User: The target is a BadM/Rrf2 family transcriptional regulator from Nostocales.

Target sequence: MELSHKFEYALVAMLEIAKSYKSREPRQIKEIAEIQNIPVRYLDQLLGILRSGGLIKSIRGAKGGYILARKPENISVLDVYRCIERLDDVVSVFDTKIKSPNVAQEIWQEATDAAQSVLQKYTLFDLCEKLAVRKQMELMYYI

Starting binder: GRPSLEELREMREALTRALRFLRLVIILLASDGDGDEDTREALRKMVKFYKEAKEFLEEVEEEIEEREAEEERRKKEQ

Computed backbone of the complex, before any changes:
């Protein structure tokens, strides 16, 4: 099991849960795992993190599962990323750990600032409406 | 100055994580079928950053290989 695919698994899981938002039907972990080909034990860990981060809620009982904590229009891709990954580790990589040429620092700061703006721009609603994005995320998993 | 081998390895790890992050952003922008000119410009910019960072990572990896080979020779000579 590749922990390096953590964000990709989390994002596609969130998208599956988002598809049921209008119906308010909880999505079961087994269903999500089968659809997205995610090991159930790993998905359970990710859903725990996403719940702790306030992005989903668990519903108890035989018809239980997971639902979004808020509208998909109000959950950005950056929200999911921050919940799963240490964004500060990427943004400040040259500021604290590497005493390297200032040019490299400036390039990375500019790149990560622009990248955060992009991740903030797109929401789960946008991704659900743009099916091509979902397919591209699946391809990224296998590359 | 010349970074240490340990600093180079930290740079490699950091660059690898950053490239993965940029790749995710590129995929999102490339998949936006309704993208306007601002979206297309952002995509071109991110691809440029990705390529520049990848070239830098290749340089770091080459330097690491050279330093590891040098260190191995020193161990055999001692």
């Amino acid at each position: 099991m590749e922990l390096s695919h953590k964000f990709e698994y989390a994002l596609v899981a969130m998208l599956e849960i988002a598809k049921s938002y209008k119906s308010r039907e909880p999505r079961q972990i087994k269903e999500i795992a089968e659809i997205q080909n995610i090991p159930v034990r790993y998905l359970d860990q990710l859903l725990g993190i996403l719940r702790s981060g306030g992005l989903i809620k668990s519903i108890r009982g035989a018809k239980g599962g997971y639902i979004l904590a808020r509208k998909p229009e109000n959950i950005s891709v950056l929200d999911v990323y921050r919940c799963i990954e240490r964004l500060d580790d990427v943004v400040s990589v040259f500021d604290t750990k590497i005493k390297s040429p200032n040019v490299a620092q400036e390039i990375w700061q500019e790149a990560t600032d622009a990248a955060q703006s992009v991740l903030q721009k797109y929401t789960l609603f946008d991704l659900c409406e743009k099916l091509a994005v979902r397919k591209q995320m699946e391809l990224m998993y296998y590359i | 100055g010349r970074p240490s081998l340990e600093e180079l390895r930290e740079m490699r790890e950091a660059l690898t994580r950053a490239l993965r992050f940029l790749r995710l952003v590129i995929i999102l922008l490339a998949s936006d079928g309704d993208g306007d000119e601002d979206t297309r410009e952002a995509l071109r910019k991110m691809v440029k950053f990705y390529k520049e960072a990848k070239e830098f990572l290749e340089e770091v990896e080459e330097e690491i290989e050279e330093r590891e080979a040098e260190e191995e020779r020193r161990k055999k000579e001692q």

All structures and binding outcomes here are a model's predictions, not measurements.

The first candidate makes L22F in the binder's first helix and F56Y in its second. What happens?

Reply: Binder L22 rests against target W108, while F56 has no steady partner. With both edits, the modelled interface improves, and this candidate becomes the parent for further edits. F22 keeps W108 and also reaches target A111, T112 and A115, and Y56 meets target S100. The ring probably covers more of this target helix, though either edit could be responsible.

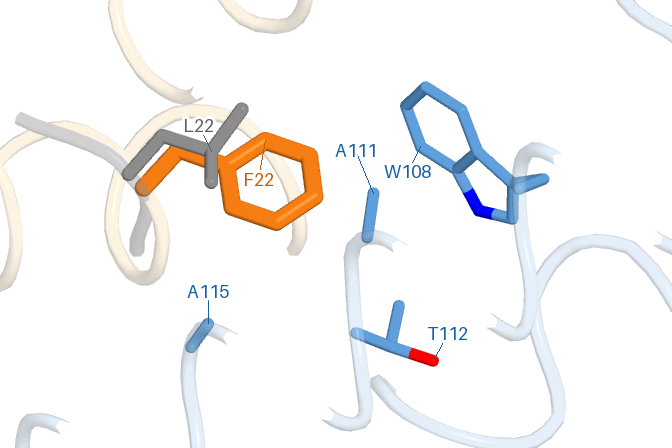
L22F, with the old side chain in gray, the new one in orange, and target W108, A111, T112 and A115 in blue. The close-ups each come from a single predicted structure, whose polar contacts are dashed; the text counts only contacts that most of the models share.

User: What about V25I with E59N?

Reply: V25, in the first helix, sits against target A115, V118 and L119, and E59, in the second, grazes target N102. The candidate comes out behind in the prediction. I25 has the same partners as valine, N59 has no steady one, and binder A14, R20 and L24 lose contacts, although F21 and I27 gain some. The extra bulk at 25 may nudge the helix out of place.

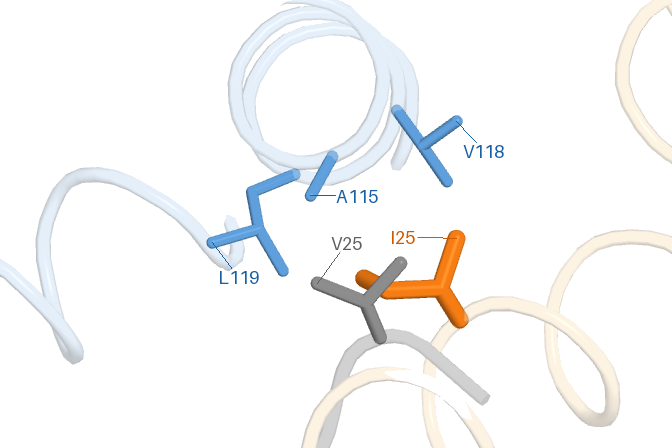
V25I beside target A115, V118 and L119.

User: And L24I alone?

Reply: This first-helix leucine touches target F7 and L119. The modelled interface deteriorates, so the parent stays. I24 keeps F7 but loses L119, and binder R20 gives up its hydrogen bond to the backbone of target S4. Isoleucine branches closer to the backbone, a shape that seems less able to span this site.

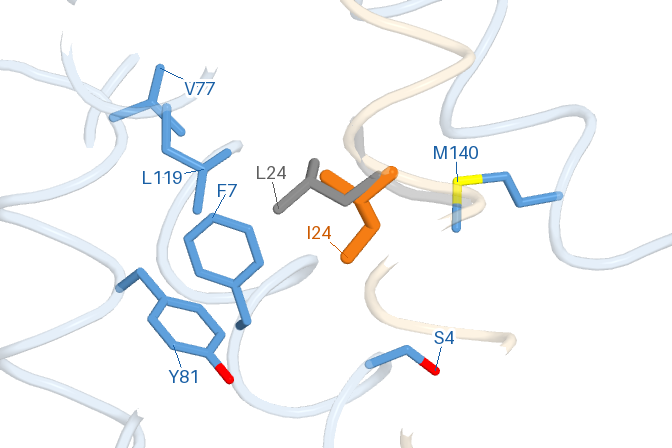
L24I with target S4, F7, V77, Y81, L119 and M140.

User: How do R17H and R20T fare in the first helix?

Reply: R17 only brushes target D89 and V90. R20 hydrogen-bonds to the backbone of target S4 and forms salt bridges with target E8 and E85. The pair falls behind the parent in the prediction. H17 meets target L3, while T20 only skims L3 and S4. Short, uncharged threonine cannot replace those salt bridges, which is the likeliest cost.

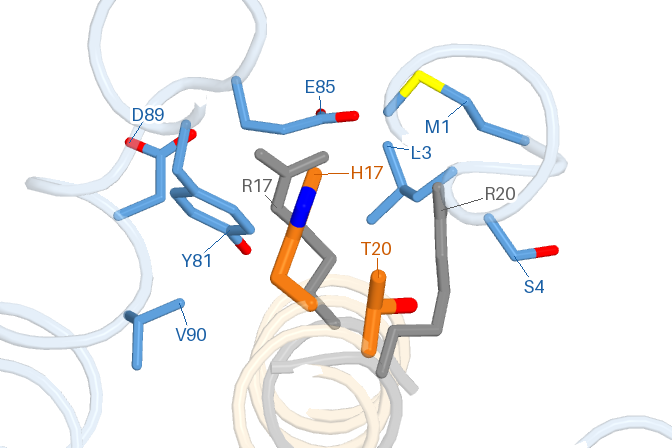
R20T and R17H among target L3, S4, E85, D89 and V90.

User: What do M11E and S31A do?

Reply: At opposite ends of the first helix, M11 lies against target I98, and S31 lightly touches target K130, V133 and R134. Here the modelled interface deteriorates. A31 settles against V133, but E11 makes only glancing contact with target I98 and K99. Placing a charge beside nonpolar I98 may outweigh whatever the alanine adds.

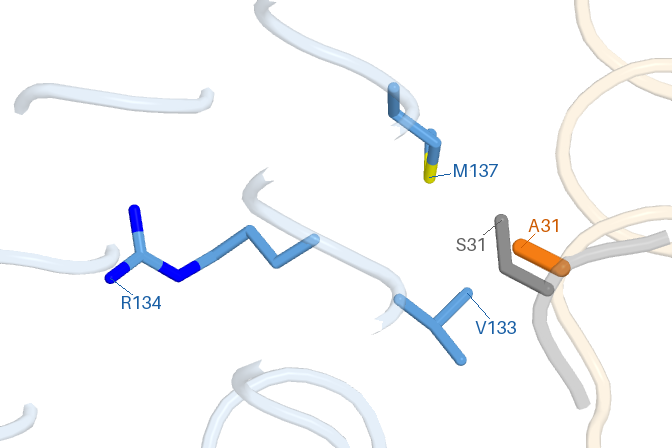
S31A near target V133, R134 and M137.

User: What happens with F21L?

Reply: From the middle of the first helix, F21 contacts target Y81, L87, V90, A115, Q116 and L119. Leucine comes out ahead in the prediction and is carried forward. L21 retains just Y81, A115 and L119, while binder M46 picks up target A114. The contacts alone do not explain the gain; perhaps a smaller side chain lets the helices seat more comfortably.

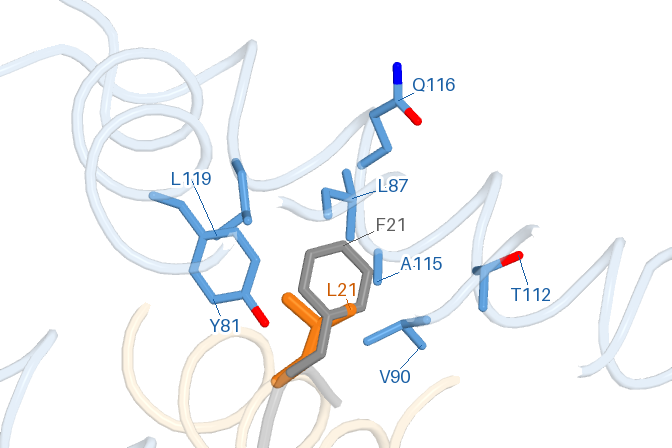
F21L surrounded by target Y81, L87, V90, A115, Q116 and L119.

User: How about F22W with F49I?

Reply: F22 now touches target W108, A111 and A115, and F49, in the second helix, covers target I107, E110 and A111. The modelled interface deteriorates. W22 hydrogen-bonds to target T112 but loses A115, and I49 keeps only A111. The binder also shifts, losing contacts made by its T39 and M46. Enlarging one ring while removing the other plausibly upsets the fit.

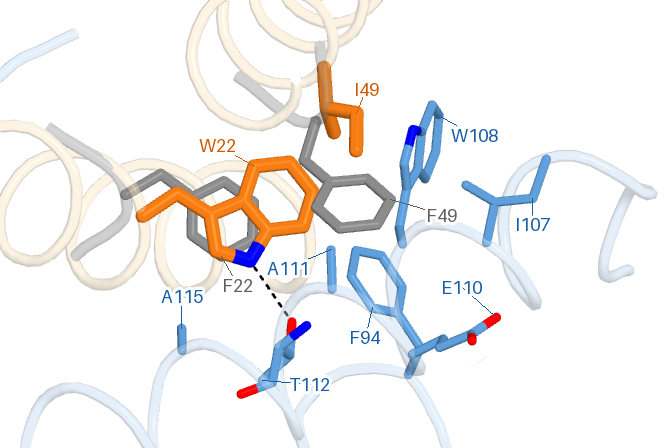
F22W and F49I with target I107, W108, E110, A111, T112 and A115.

User: And A30K with F49Y?

Reply: A30, late in the first helix, just reaches target R134, and F49 again lies on target I107, E110 and A111. The prediction is essentially unchanged, and the parent is kept. K30 finds no steady partner, while Y49 holds E110 and A111 without I107. Position 49 appears to tolerate another aromatic ring.

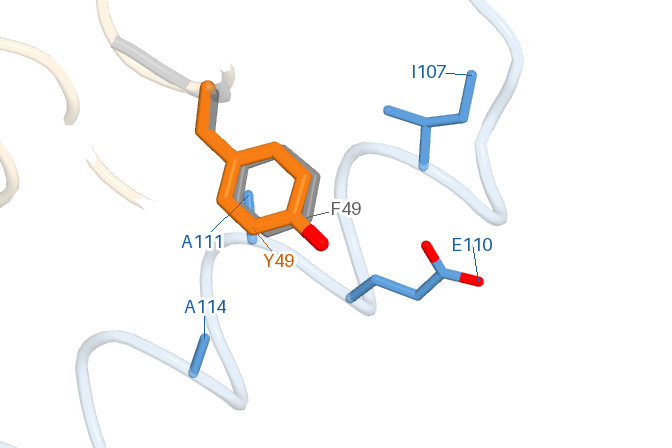
F49Y beside target I107, E110, A111 and A114.

User: What does M46Y do?

Reply: M46, in the second helix, lies over target A114 and A115. This candidate comes out behind in the prediction. Y46 keeps both, adds target A111 and hydrogen-bonds to the backbones of A111 and A115. Despite some gains elsewhere, binder F22, V25 and D32 lose target A115, L119 and K130, respectively. The rigid ring may win its contacts by displacing its neighbours.

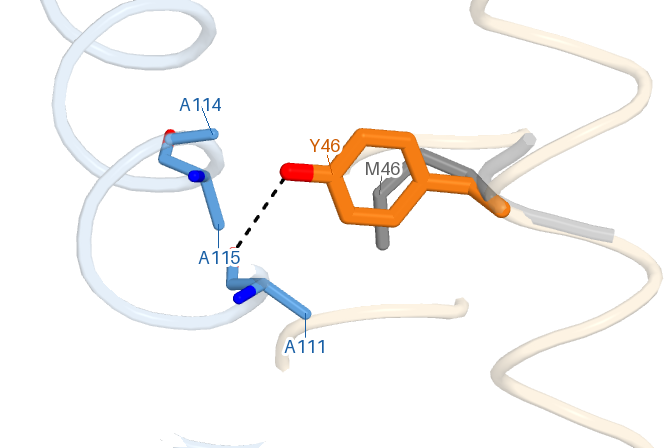
M46Y against target A111, A114 and A115.

User: What about L29R?

Reply: L29, near the end of the first helix, touches target V118. The modelled interface deteriorates sharply. The binder can no longer be placed reliably, so there are no new contacts to interpret. A likely cause is that a charged group is costly to bury against nonpolar valine.

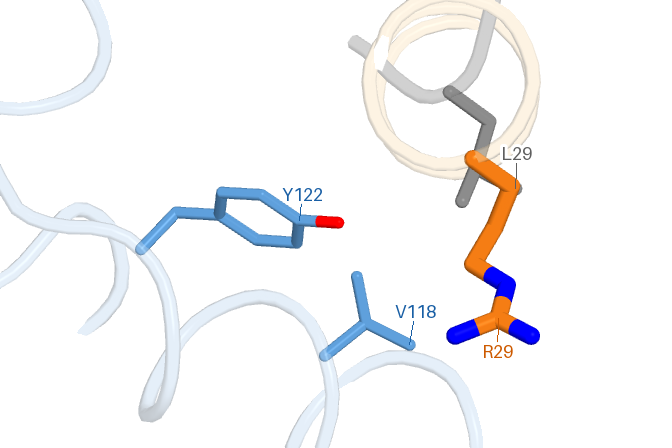
L29R with target V118 and Y122.

User: How does L24F with E52M turn out?

Reply: L24 spans target F7 and L119, and E52, in the second helix, grazes target I107. The modelled interface improves, making this the new parent. F24 keeps its partners and extends to target L11 and V77, and M52 rests on I107, although binder D32 loses a salt bridge to target K130. Both edits add nonpolar contact, so both may contribute.

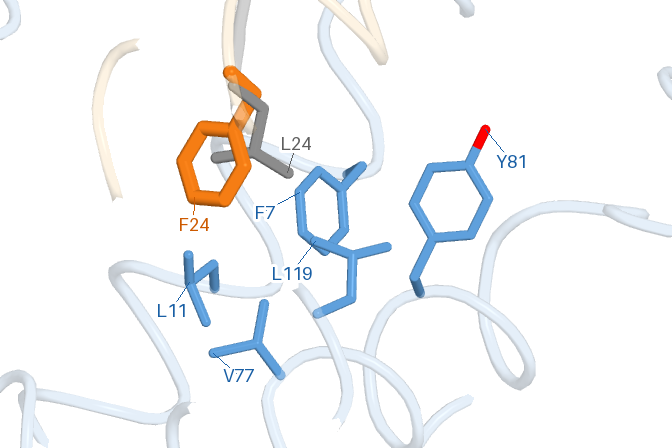
L24F among target F7, L11, V77, Y81 and L119.

User: And L28I with M46N?

Reply: L28, in the first helix, nestles against target V118, Y122 and L127, while M46 covers target A114 and A115. In the prediction, the parent stays ahead of this candidate. I28 retains only Y122, and N46 only A114. The altered branching at 28 and the shorter, polar side chain at 46 probably leave nonpolar surface less well covered.

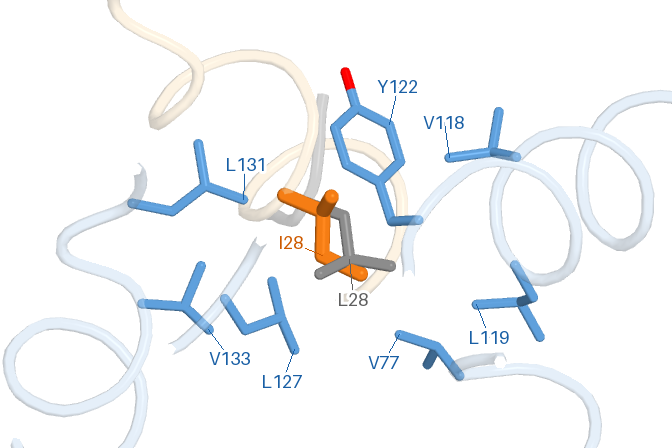
L28I near target V118, L119, Y122 and L127.

User: What follows from A18L and I27N, both in the first helix?

Reply: In the parent, A18 has no steady contact, and I27 touches target Q136 and M140. The candidate comes out ahead in the prediction, and both edits are kept. L18 reaches target V90, F94 and W108, whereas N27 only brushes target Y141. Leucine filling a hydrophobic gap is the more plausible cause, but neither edit is tried alone.

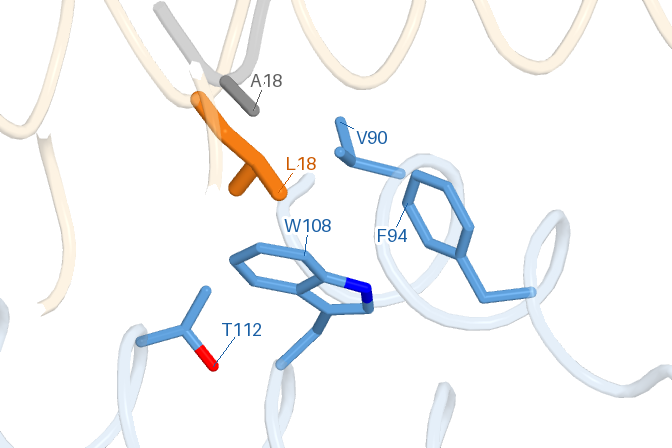
A18L with target V90, F94, W108 and T112.

User: What about K76A?

Reply: K76, near the end of the second helix, makes no lasting contact with the target. The prediction stays about level, and the parent remains. A76 has no partner either, so the position probably lies too far away to matter.

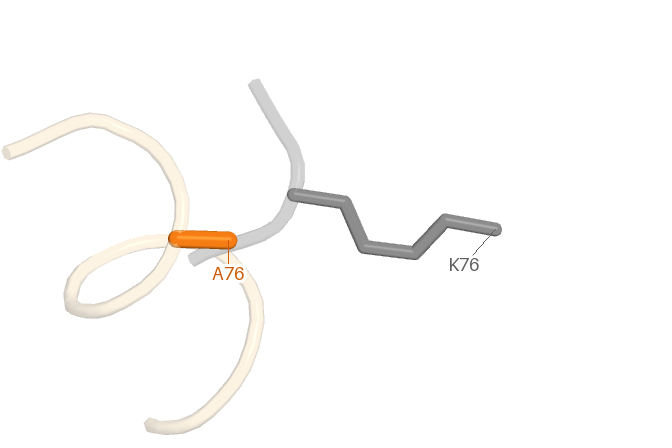
K76A, with no target residue close enough to be drawn.

User: And G1Y?

Reply: G1, in the binder's opening loop, skims target I98 and K99. The modelled interface is much the same, so the edit is not kept. Y1 leans on K99, but a contact from a presumably mobile chain end may add little.

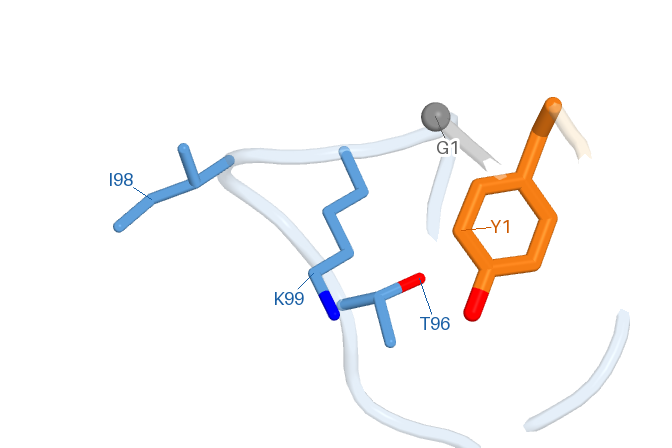
G1Y beside target T96, I98 and K99.

User: How do E7Q and L15T fare?

Reply: Both sit in the first helix, where E7 has no steady partner and L15 touches target F94 and W108. The candidate roughly ties in the prediction, leaving the parent in place. Q7 remains free, T15 only grazes F94, and binder F24 loses target M137. These losses do not explain a tie, though binder L18 may cover F94 and W108 well enough.

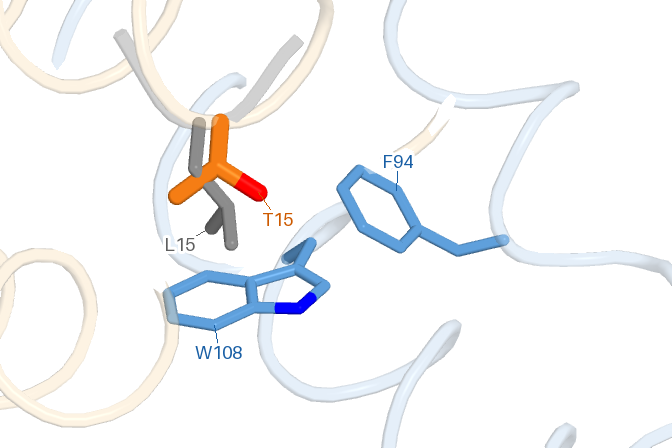
L15T with target F94 and W108.

User: Which design is best overall?

Reply: It is the parent formed by adding A18L and I27N, which also carries L22F, F56Y, F21L, L24F and E52M. It comes out far ahead of the starting binder in the prediction, and its interface is modelled with confidence.

Final binder: GRPSLEELREMREALTRLLRLFRFVINLLASDGDGDEDTREALRKMVKFYKMAKEYLEEVEEEIEEREAEEERRKKEQ

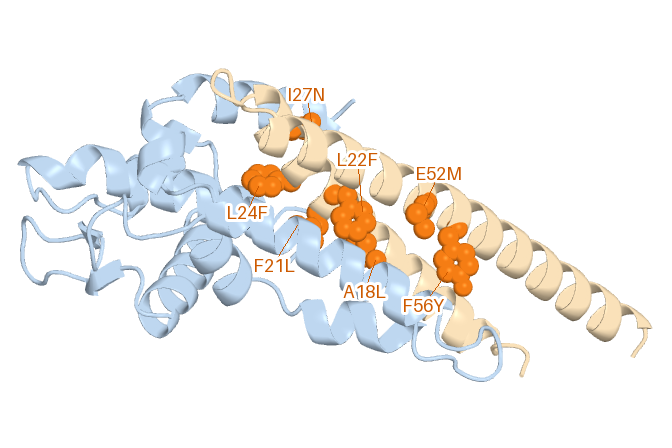
The whole final complex, with the target in pale blue, the binder in pale orange and side chains that differ from the start as orange spheres.

User: What does this target want from a binder?

Reply: The predictions favor a closely fitted hydrophobic face on the first helix. That means leucine at 18 against target V90, F94 and W108, leucine over phenylalanine at 21, and phenylalanine at 22 across target A111 and A115 and at 24 among target F7, L11, V77 and L119. Binder V25, L28 and L29 continue this face toward target V118 and Y122. The second helix supports it with methionines at 46 and 52 and aromatic rings at 49 and 56. Among the retained edits, only F21L is isolated, so the other preferences are less certain.

Around that face, the favored design keeps polar links from binder R17, R20, D32 and T39 to target E85, S4, Y122 and K121, respectively. The predictions argue most strongly against arginine at 29, and also against isoleucine at 24 and tyrosine at 46. Paired edits cast doubt on isoleucine at 25, 28 or 49, tryptophan at 22, glutamate at 11, threonine at 20 and asparagine at 46. Overall, they favor side chains that fill nonpolar gaps without dislodging their neighbours.